Engineer: The target is a response regulator transcription factor from Gammaproteobacteria, possibly just one domain of it.

Target sequence: MNRILVVEDDPEISEPLLRLLEANNFQVLHCFSGEQVFPAIAQFKPSLILLDIVLPVIDGLQICQDVRLNSDIPIIIMSAKASYSDRLDGFKMGADDFVCKPFSMSELVLRINSVMKRSKSRIS

Starting binder sequence: MSDEEYLEEILRLAEALGKISKEEFLRKVKEILENAKLEKRATREIESQAEFYAKNPRLKRYFIALVERYIKRLQ

Backbone model:
Amino acid sequence: MNRILVVEDDPEISEPLLRLLEANNFQVLHCFSGEQVFPAIAQFKPSLILLDIVLPVIDGLQICQDVRLNSDIPIIIMSAKASYSDRLDGFKMGADDFVCKPFSMSELVLRINSVMKRSKSRIS
Amino acid sequence: MSDEEYLEEILRLAEALGKISKEEFLRKVKEILENAKLEKRATREIESQAEFYAKNPRLKRYFIALVERYIKRLQ
């Protein structure tokens, strides 16, 4: 039950990312823009969302906030912006983790597994 | 009417989500799409997302963004 929704408009990032995730036995669905996200969540029912902040038209932080208002699906933000305030903004909008671009693909898989493990744990 | 003008009419309907009933919105969107000559993939995507956002009008900005993307492709 490892369905990953990838929201990323840059094919230089998304293409190798999708291949990596499939090689790690994830099922993936790719959205290249924000308007695709909510129908994709409803249809694909992802276990985790990888979300780029910088997207055409609709800000990824806004998408993160809107997802959190309607669900607890884990969200990892991917961003080239690495400042302390950028990371705080992501967590304030409800993200579960934050990775800076460029990122190691092996690091990303570890972060995905860690976030999914925490989401399955009972809240104590 | 051109396909762009049909899409602009759908855009005006999308702005009214939350003010008109979801049934009226969907009926009008389907009527417009029947008269337009959009590619089948575009028609299916617009209709499918219209159905989703009619049930979720607080998220209407996402449907507006979809329709605007198709308008831009025609320009």

Analyst: Every structure and outcome here is computed, and none comes from a binding measurement.

Engineer: Binder E45, in helix 3, only grazes target Q36. What does E45R do to predicted affinity?

Analyst: Lowers it sharply. The model finds no reliable placement for the binder. Reversing the charge or lengthening the side chain may be responsible, but so faint a contact doesn't explain it.

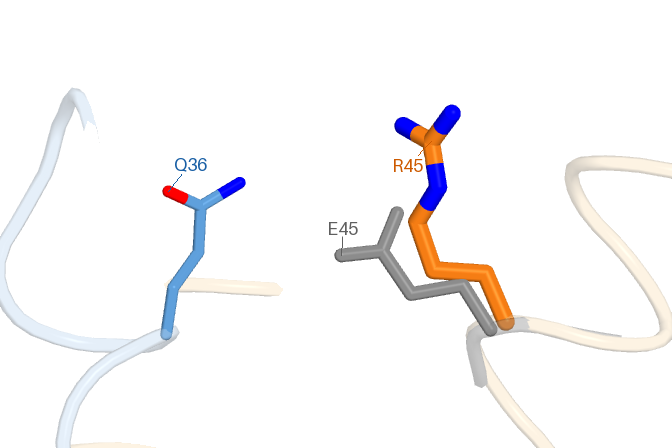
E45R near target Q36, with the variant overlaid on the earlier pose; close-ups show old side chains gray, new ones orange and target residues blue. Only one of the repeated predictions is pictured each time, with dashes for its possible hydrogen bonds; the description keeps to bonds found in a majority of the models.

Engineer: Binder F52, in helix 3, rests on target F38, P39 and A42, and A65, in helix 4, on target I58. Predicted verdict on F52Y+A65V?

Analyst: Neutral, so neither is kept. Y52 touches F38 and A42 but not P39, while V65 adds target E35 and V57. A loss and a gain may cancel, or both may matter little.

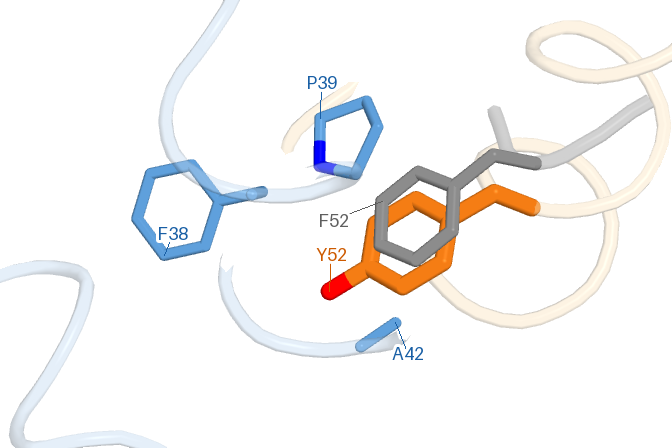
F52Y with target F38, P39 and A42.

Engineer: Binder Q49, in helix 3, lies against target P39. Choose a label for Q49M: beneficial, detrimental or neutral.

Analyst: Predicted to be highly beneficial, and this becomes the working design. M49 reaches target F38 as well as P39. A flexible, nonpolar side chain probably suits those two rings better than a polar amide. Elsewhere, binder E45, R61 and A65 pick up target P39, I58 and E35 respectively, while binder Y53 leaves F38.

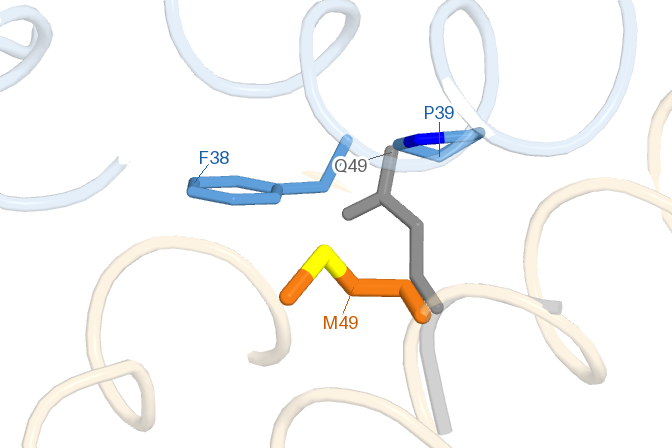
Q49M with target F38 and P39, the old binder overlaid on the new pose.

Engineer: So binder M49 covers target F38 and P39. Where does M49F fall: stronger binder, weaker binder or no change?

Analyst: A much weaker binder in the prediction, with no dependable pose. Being hydrophobic seems insufficient: a rigid ring may not fit where methionine can bend.

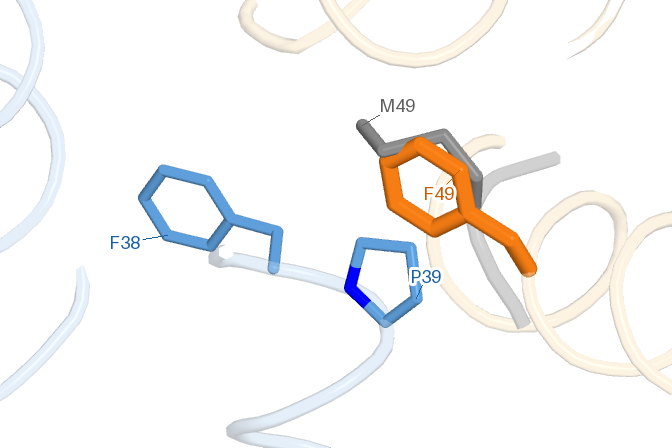
M49F with target F38 and P39.

Engineer: Binder R41, in helix 3, brushes target Q36. Y62, in helix 4, contacts target G34, F38, I58 and I63 and hydrogen-bonds to D66. Will R41A+Y62V let the binder engage more strongly?

Analyst: No, far less strongly, the model predicts, and it cannot settle on a complex. I suspect Y62V, since valine has neither tyrosine's reach nor its hydroxyl, but the mutations aren't separated.

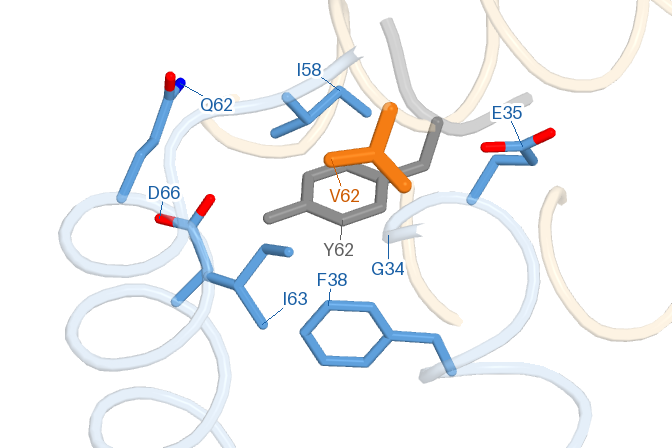
Y62V with target G34, E35, F38, I58, Q62, I63 and D66.

Engineer: Binder S48, in helix 3, skims target F38, P39 and A42, and A65 touches target E35. What does S48A+A65V do to affinity?

Analyst: Raises it in the prediction, and both join M49 in the working design. A48 settles against P39, and V65 adds target V57 to E35, though binder R61 loses target I58. Small nonpolar groups plausibly fit both spots more snugly, but neither mutation can be credited alone.

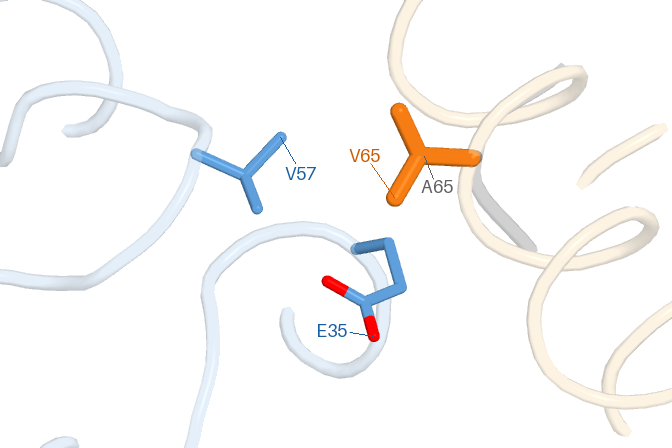
A65V with target E35 and V57.

Engineer: Binder R61, in helix 4, leans on target V57 and hydrogen-bonds to its backbone. Verdict on R61W?

Analyst: Predicted to be very detrimental. W61 touches V57 and I58, but the hydrogen bond is gone. This target loop may favor a slender donor that reaches its backbone over extra hydrophobic bulk.

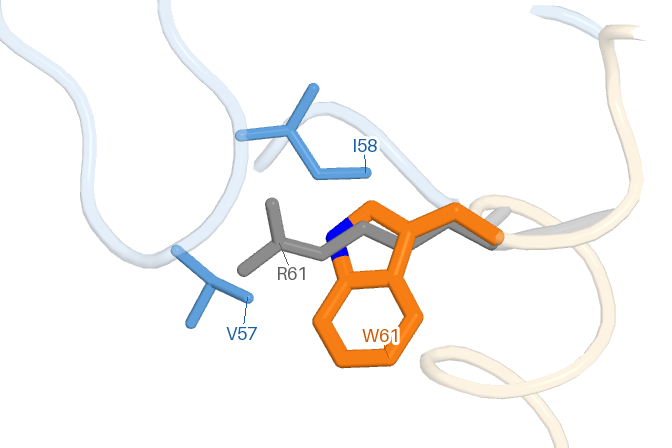
R61W with target V57 and I58.

Engineer: In helix 3, binder R44 hardly meets target Q43, and A48 sits on target P39. Which label suits R44N+A48Y?

Analyst: Detrimental, by a wide predicted margin. N44 has no lasting target contact, and Y48 lies on A42 instead of P39. Tyrosine may be too large for alanine's spot, although R44N could contribute.

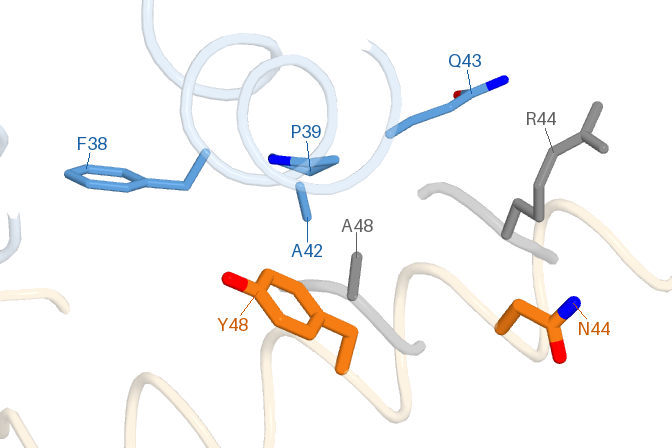
R44N+A48Y with target F38, P39, A42 and Q43.

Engineer: Again binder A48 is on target P39, while L59, in the loop before helix 4, contacts target F38 and D66. Stronger, weaker or unchanged with A48V+L59K?

Analyst: Predicted to be far weaker, with no trustworthy pose. Lysine might seem a partner for D66, but it also puts a charge beside the nonpolar F38. Branched valine could crowd P39, so either mutation may be responsible.

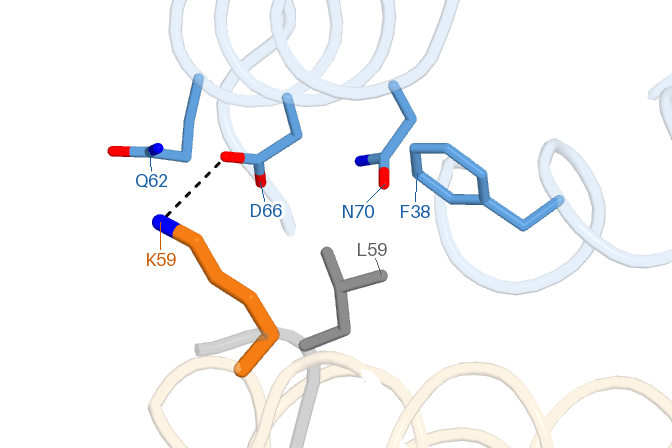
L59K with target F38, Q62, D66 and N70.

Engineer: Binder R69, in helix 4, hydrogen-bonds to target S33 and lies along E35, forming a salt bridge. Will R69Y engage the target more strongly?

Analyst: No, much less strongly, and the predicted placement becomes uncertain. Tyrosine cannot pair a positive charge with E35, and its stiff ring may fit this polar site poorly.

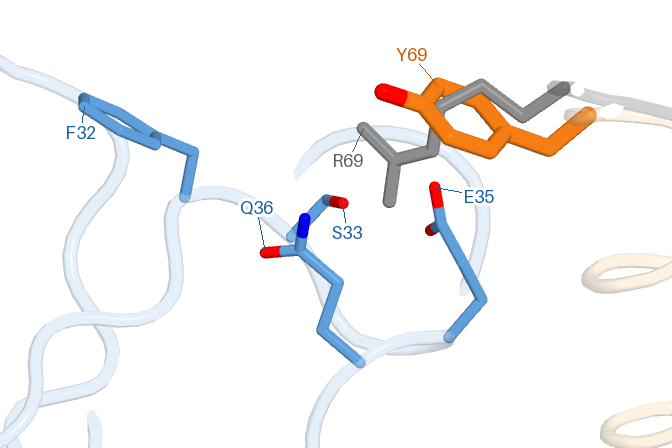
R69Y with target F32, S33, E35 and Q36.

Engineer: Binder M49 covers target F38 and P39, and R61 holds the backbone of target V57. What does M49Q+R61F do to predicted affinity?

Analyst: Lowers it greatly, leaving no convincing complex. This undoes the helpful methionine and puts a ring without a hydrogen-bond donor at 61. The earlier designs make both suspect, but their shares are unknown.

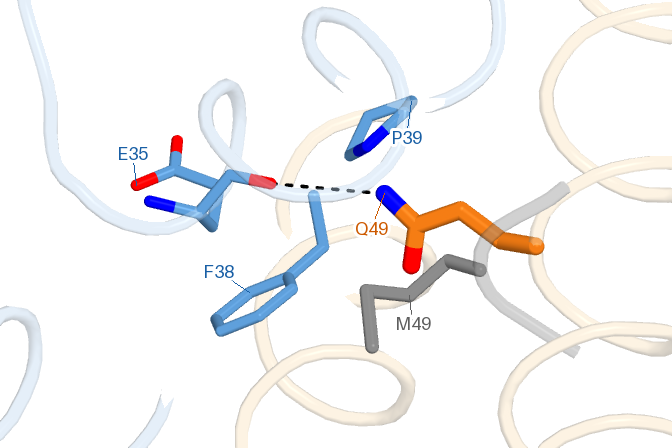
M49Q with target E35, F38 and P39.

Engineer: In the working design, binder E45 rests on target P39. Verdict on E45R in this setting?

Analyst: Strongly detrimental in the prediction, again without a reliable pose. The same result in two backgrounds suggests arginine is a poor fit here, though the contacts don't reveal whether charge or shape matters.

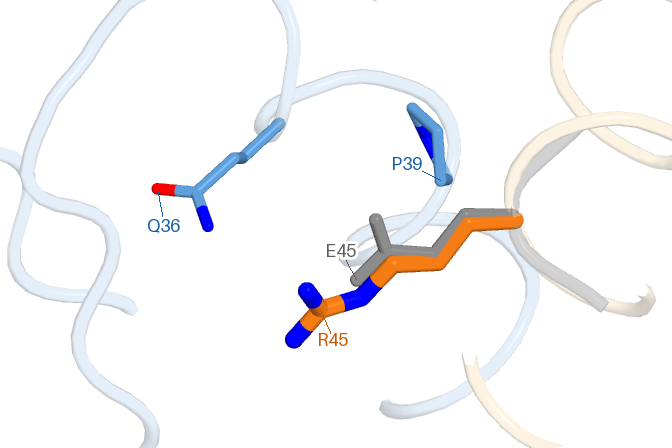
E45R with target Q36 and P39, the variant overlaid on the earlier pose.

Engineer: Back to binder R69, with its hydrogen bond to target S33 and its packing and salt bridge with E35. Choose a label for R69K.

Analyst: Neutral, as modelled, and R69 stays. Lysine keeps only the salt bridge. That suggests the positive charge matters more than arginine's other contacts.

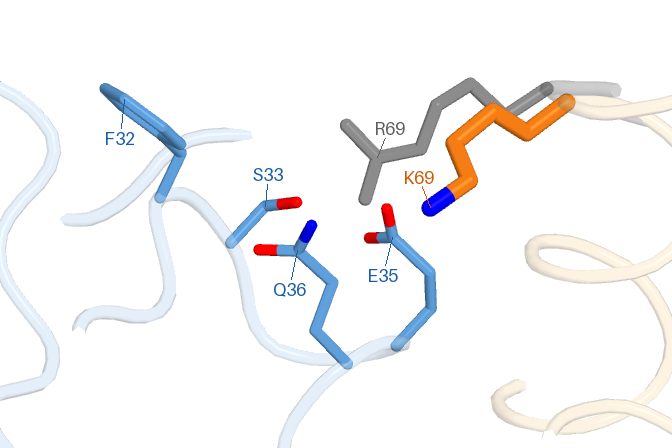
R69K with target F32, S33, E35 and Q36.

Engineer: Binder M1, at the N-terminus, has no steady contact with the target. Is M1P a stronger binder, a weaker one or no change?

Analyst: No meaningful change is predicted, and it isn't kept. Proline makes no steady contact either, so this end probably has little bearing on the interface.

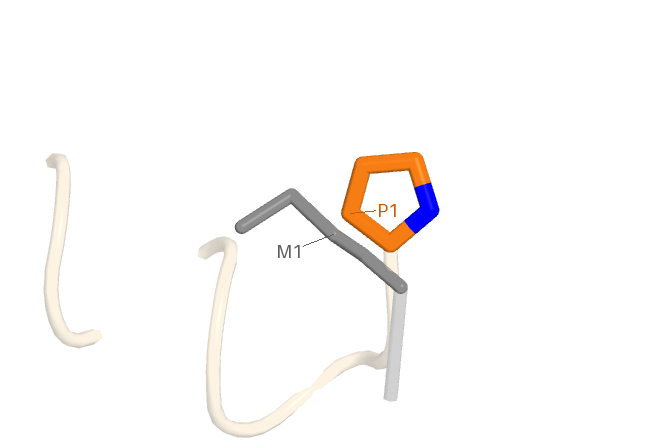
M1P, with no target residue close enough to draw.

Engineer: Binder N56, in the loop between helices 3 and 4, just brushes target N70. Will N56S let the binder engage more strongly?

Analyst: Yes, more strongly in the prediction, and S56 enters the working design. Serine hydrogen-bonds to N70. Its shorter side chain probably places a hydroxyl at a distance that suits the target's amide.

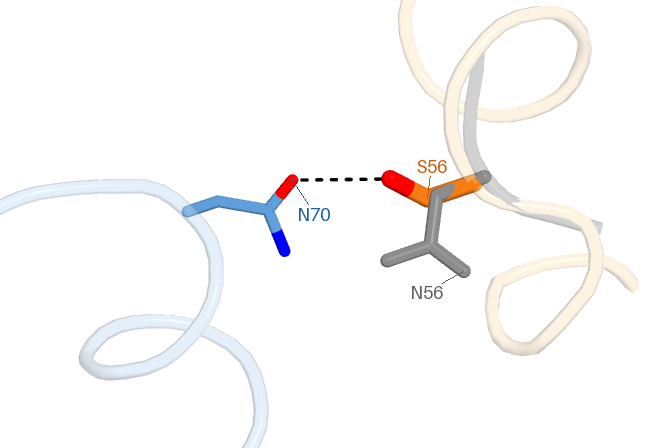
N56S with target N70.

Engineer: Binder F52 now rests on target F38, and L66, in helix 4, on target E35. What does F52V+L66M do to affinity?

Analyst: Lowers it, according to the model. V52 touches F38 and P39, and M66 keeps E35. Binder E45 gains a hydrogen bond to target Q36, and binder Y62 and V65 gain target E35 and I58 respectively. However, binder E45 and A48 leave P39, and M49 leaves F38. Looser packing along helix 3 may outweigh the gains, though I can't pin that on one mutation.

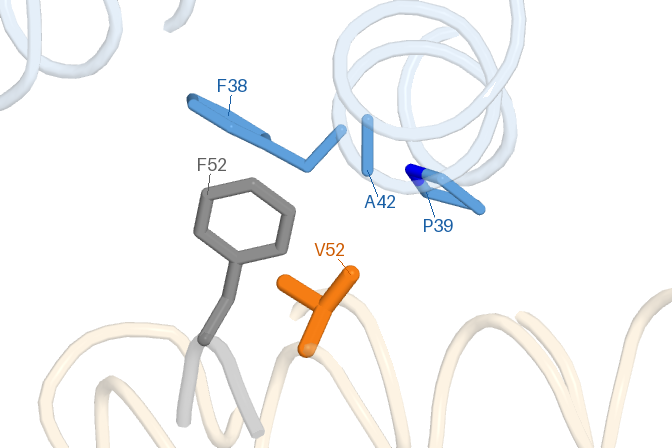
F52V with target F38, P39 and A42.

Engineer: With binder F52 on target F38 and L66 on target E35 as before, what is the verdict on F52Y+L66V?

Analyst: Severely detrimental in the prediction, with no well-defined placement. F52Y was tolerated alongside A65V, which points toward L66V: valine is shorter and less comfortable in a helix. The background has changed since then, so this remains an inference.

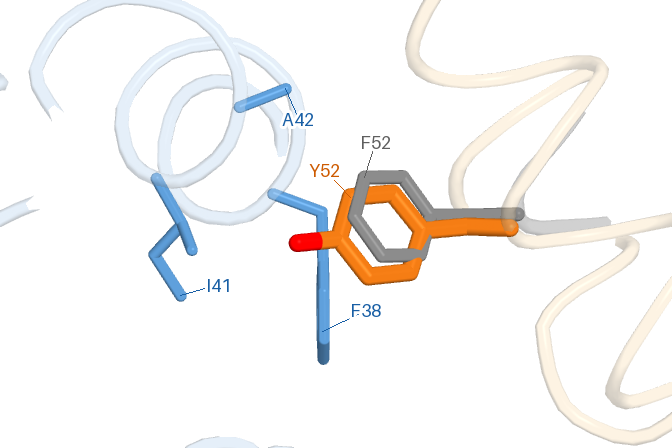
F52Y with target F38, I41 and A42.

Engineer: Binder R69 still hydrogen-bonds to target S33 and forms a salt bridge with E35. Which label fits R69N?

Analyst: Predicted to be detrimental, though less so than tyrosine was. N69 hydrogen-bonds to E35, but the salt bridge and the S33 bond disappear. Given that lysine was tolerated, a long, positive side chain appears to be what this site favors.

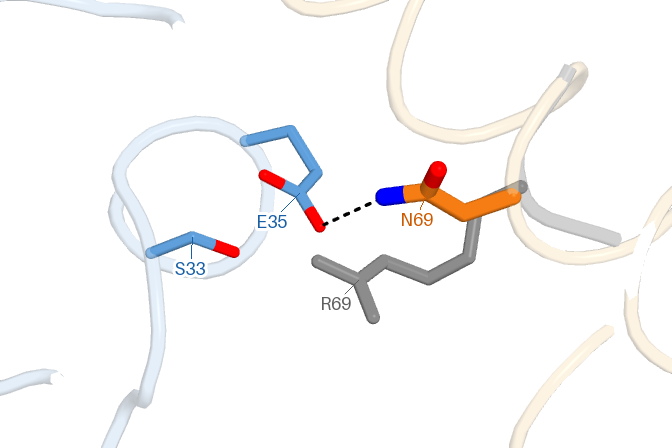
R69N with target S33 and E35.

Engineer: Binder R41 makes only glancing contact with target Q36. Stronger, weaker or no change for R41E?

Analyst: No real change in predicted binding, so R41 stays. E41 has no steady target contact. Tolerating a charge reversal suggests this position is peripheral, which strengthens the suspicion that Y62V drove the loss in R41A+Y62V.

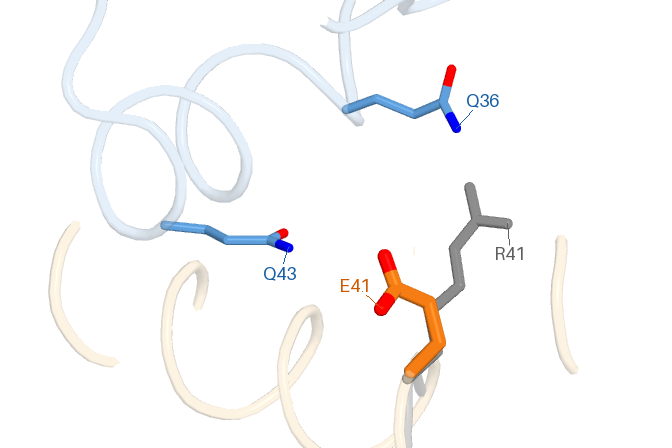
R41E with target Q36 and Q43.

Engineer: Which design comes out best overall?

Analyst: The one carrying S48A+Q49M+N56S+A65V. It is predicted to bind far better than the starting design, and its interface is modelled with confidence.

Final binder sequence: MSDEEYLEEILRLAEALGKISKEEFLRKVKEILENAKLEKRATREIEAMAEFYAKSPRLKRYFIVLVERYIKRLQ

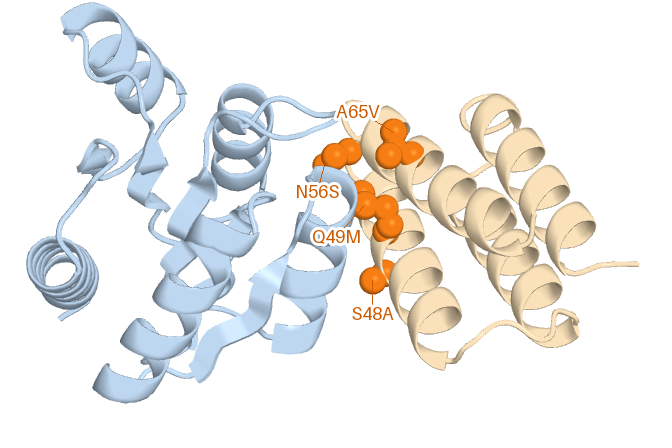
The whole final complex, with the target pale blue, the binder pale orange and side chains that differ from the start as orange spheres.

Engineer: What does this target want from a binder?

Analyst: The predictions favor well-fitted nonpolar cover over target F38 and P39. On the binder, that means flexible methionine at 49, the clearest single gain, with small alanine at 48, an aromatic ring at 52 and leucine at 59. Y62 spans target G34, F38, I58 and I63 and hydrogen-bonds to D66, while V65 lies on target E35 and V57, and L66 on E35. Apart from 49, these positions changed only in pairs, so their individual needs are less certain.

Around that patch, the predictions favor matched polar partners: arginine or lysine at binder 69 for target E35, arginine at 61 for the V57 backbone, and serine at 56 for target N70. Binder R58 also forms a salt bridge with target D66 and touches target L69, but was never varied.

They disfavor arginine in place of binder E45, phenylalanine at 49, aromatic rings at 61 and an uncharged residue at 69. More tentatively, they argue against enlarging 48, putting a charge at 59, or shrinking 52, 62 or 66 to valine. Binder positions 1 and 41 appear to matter little.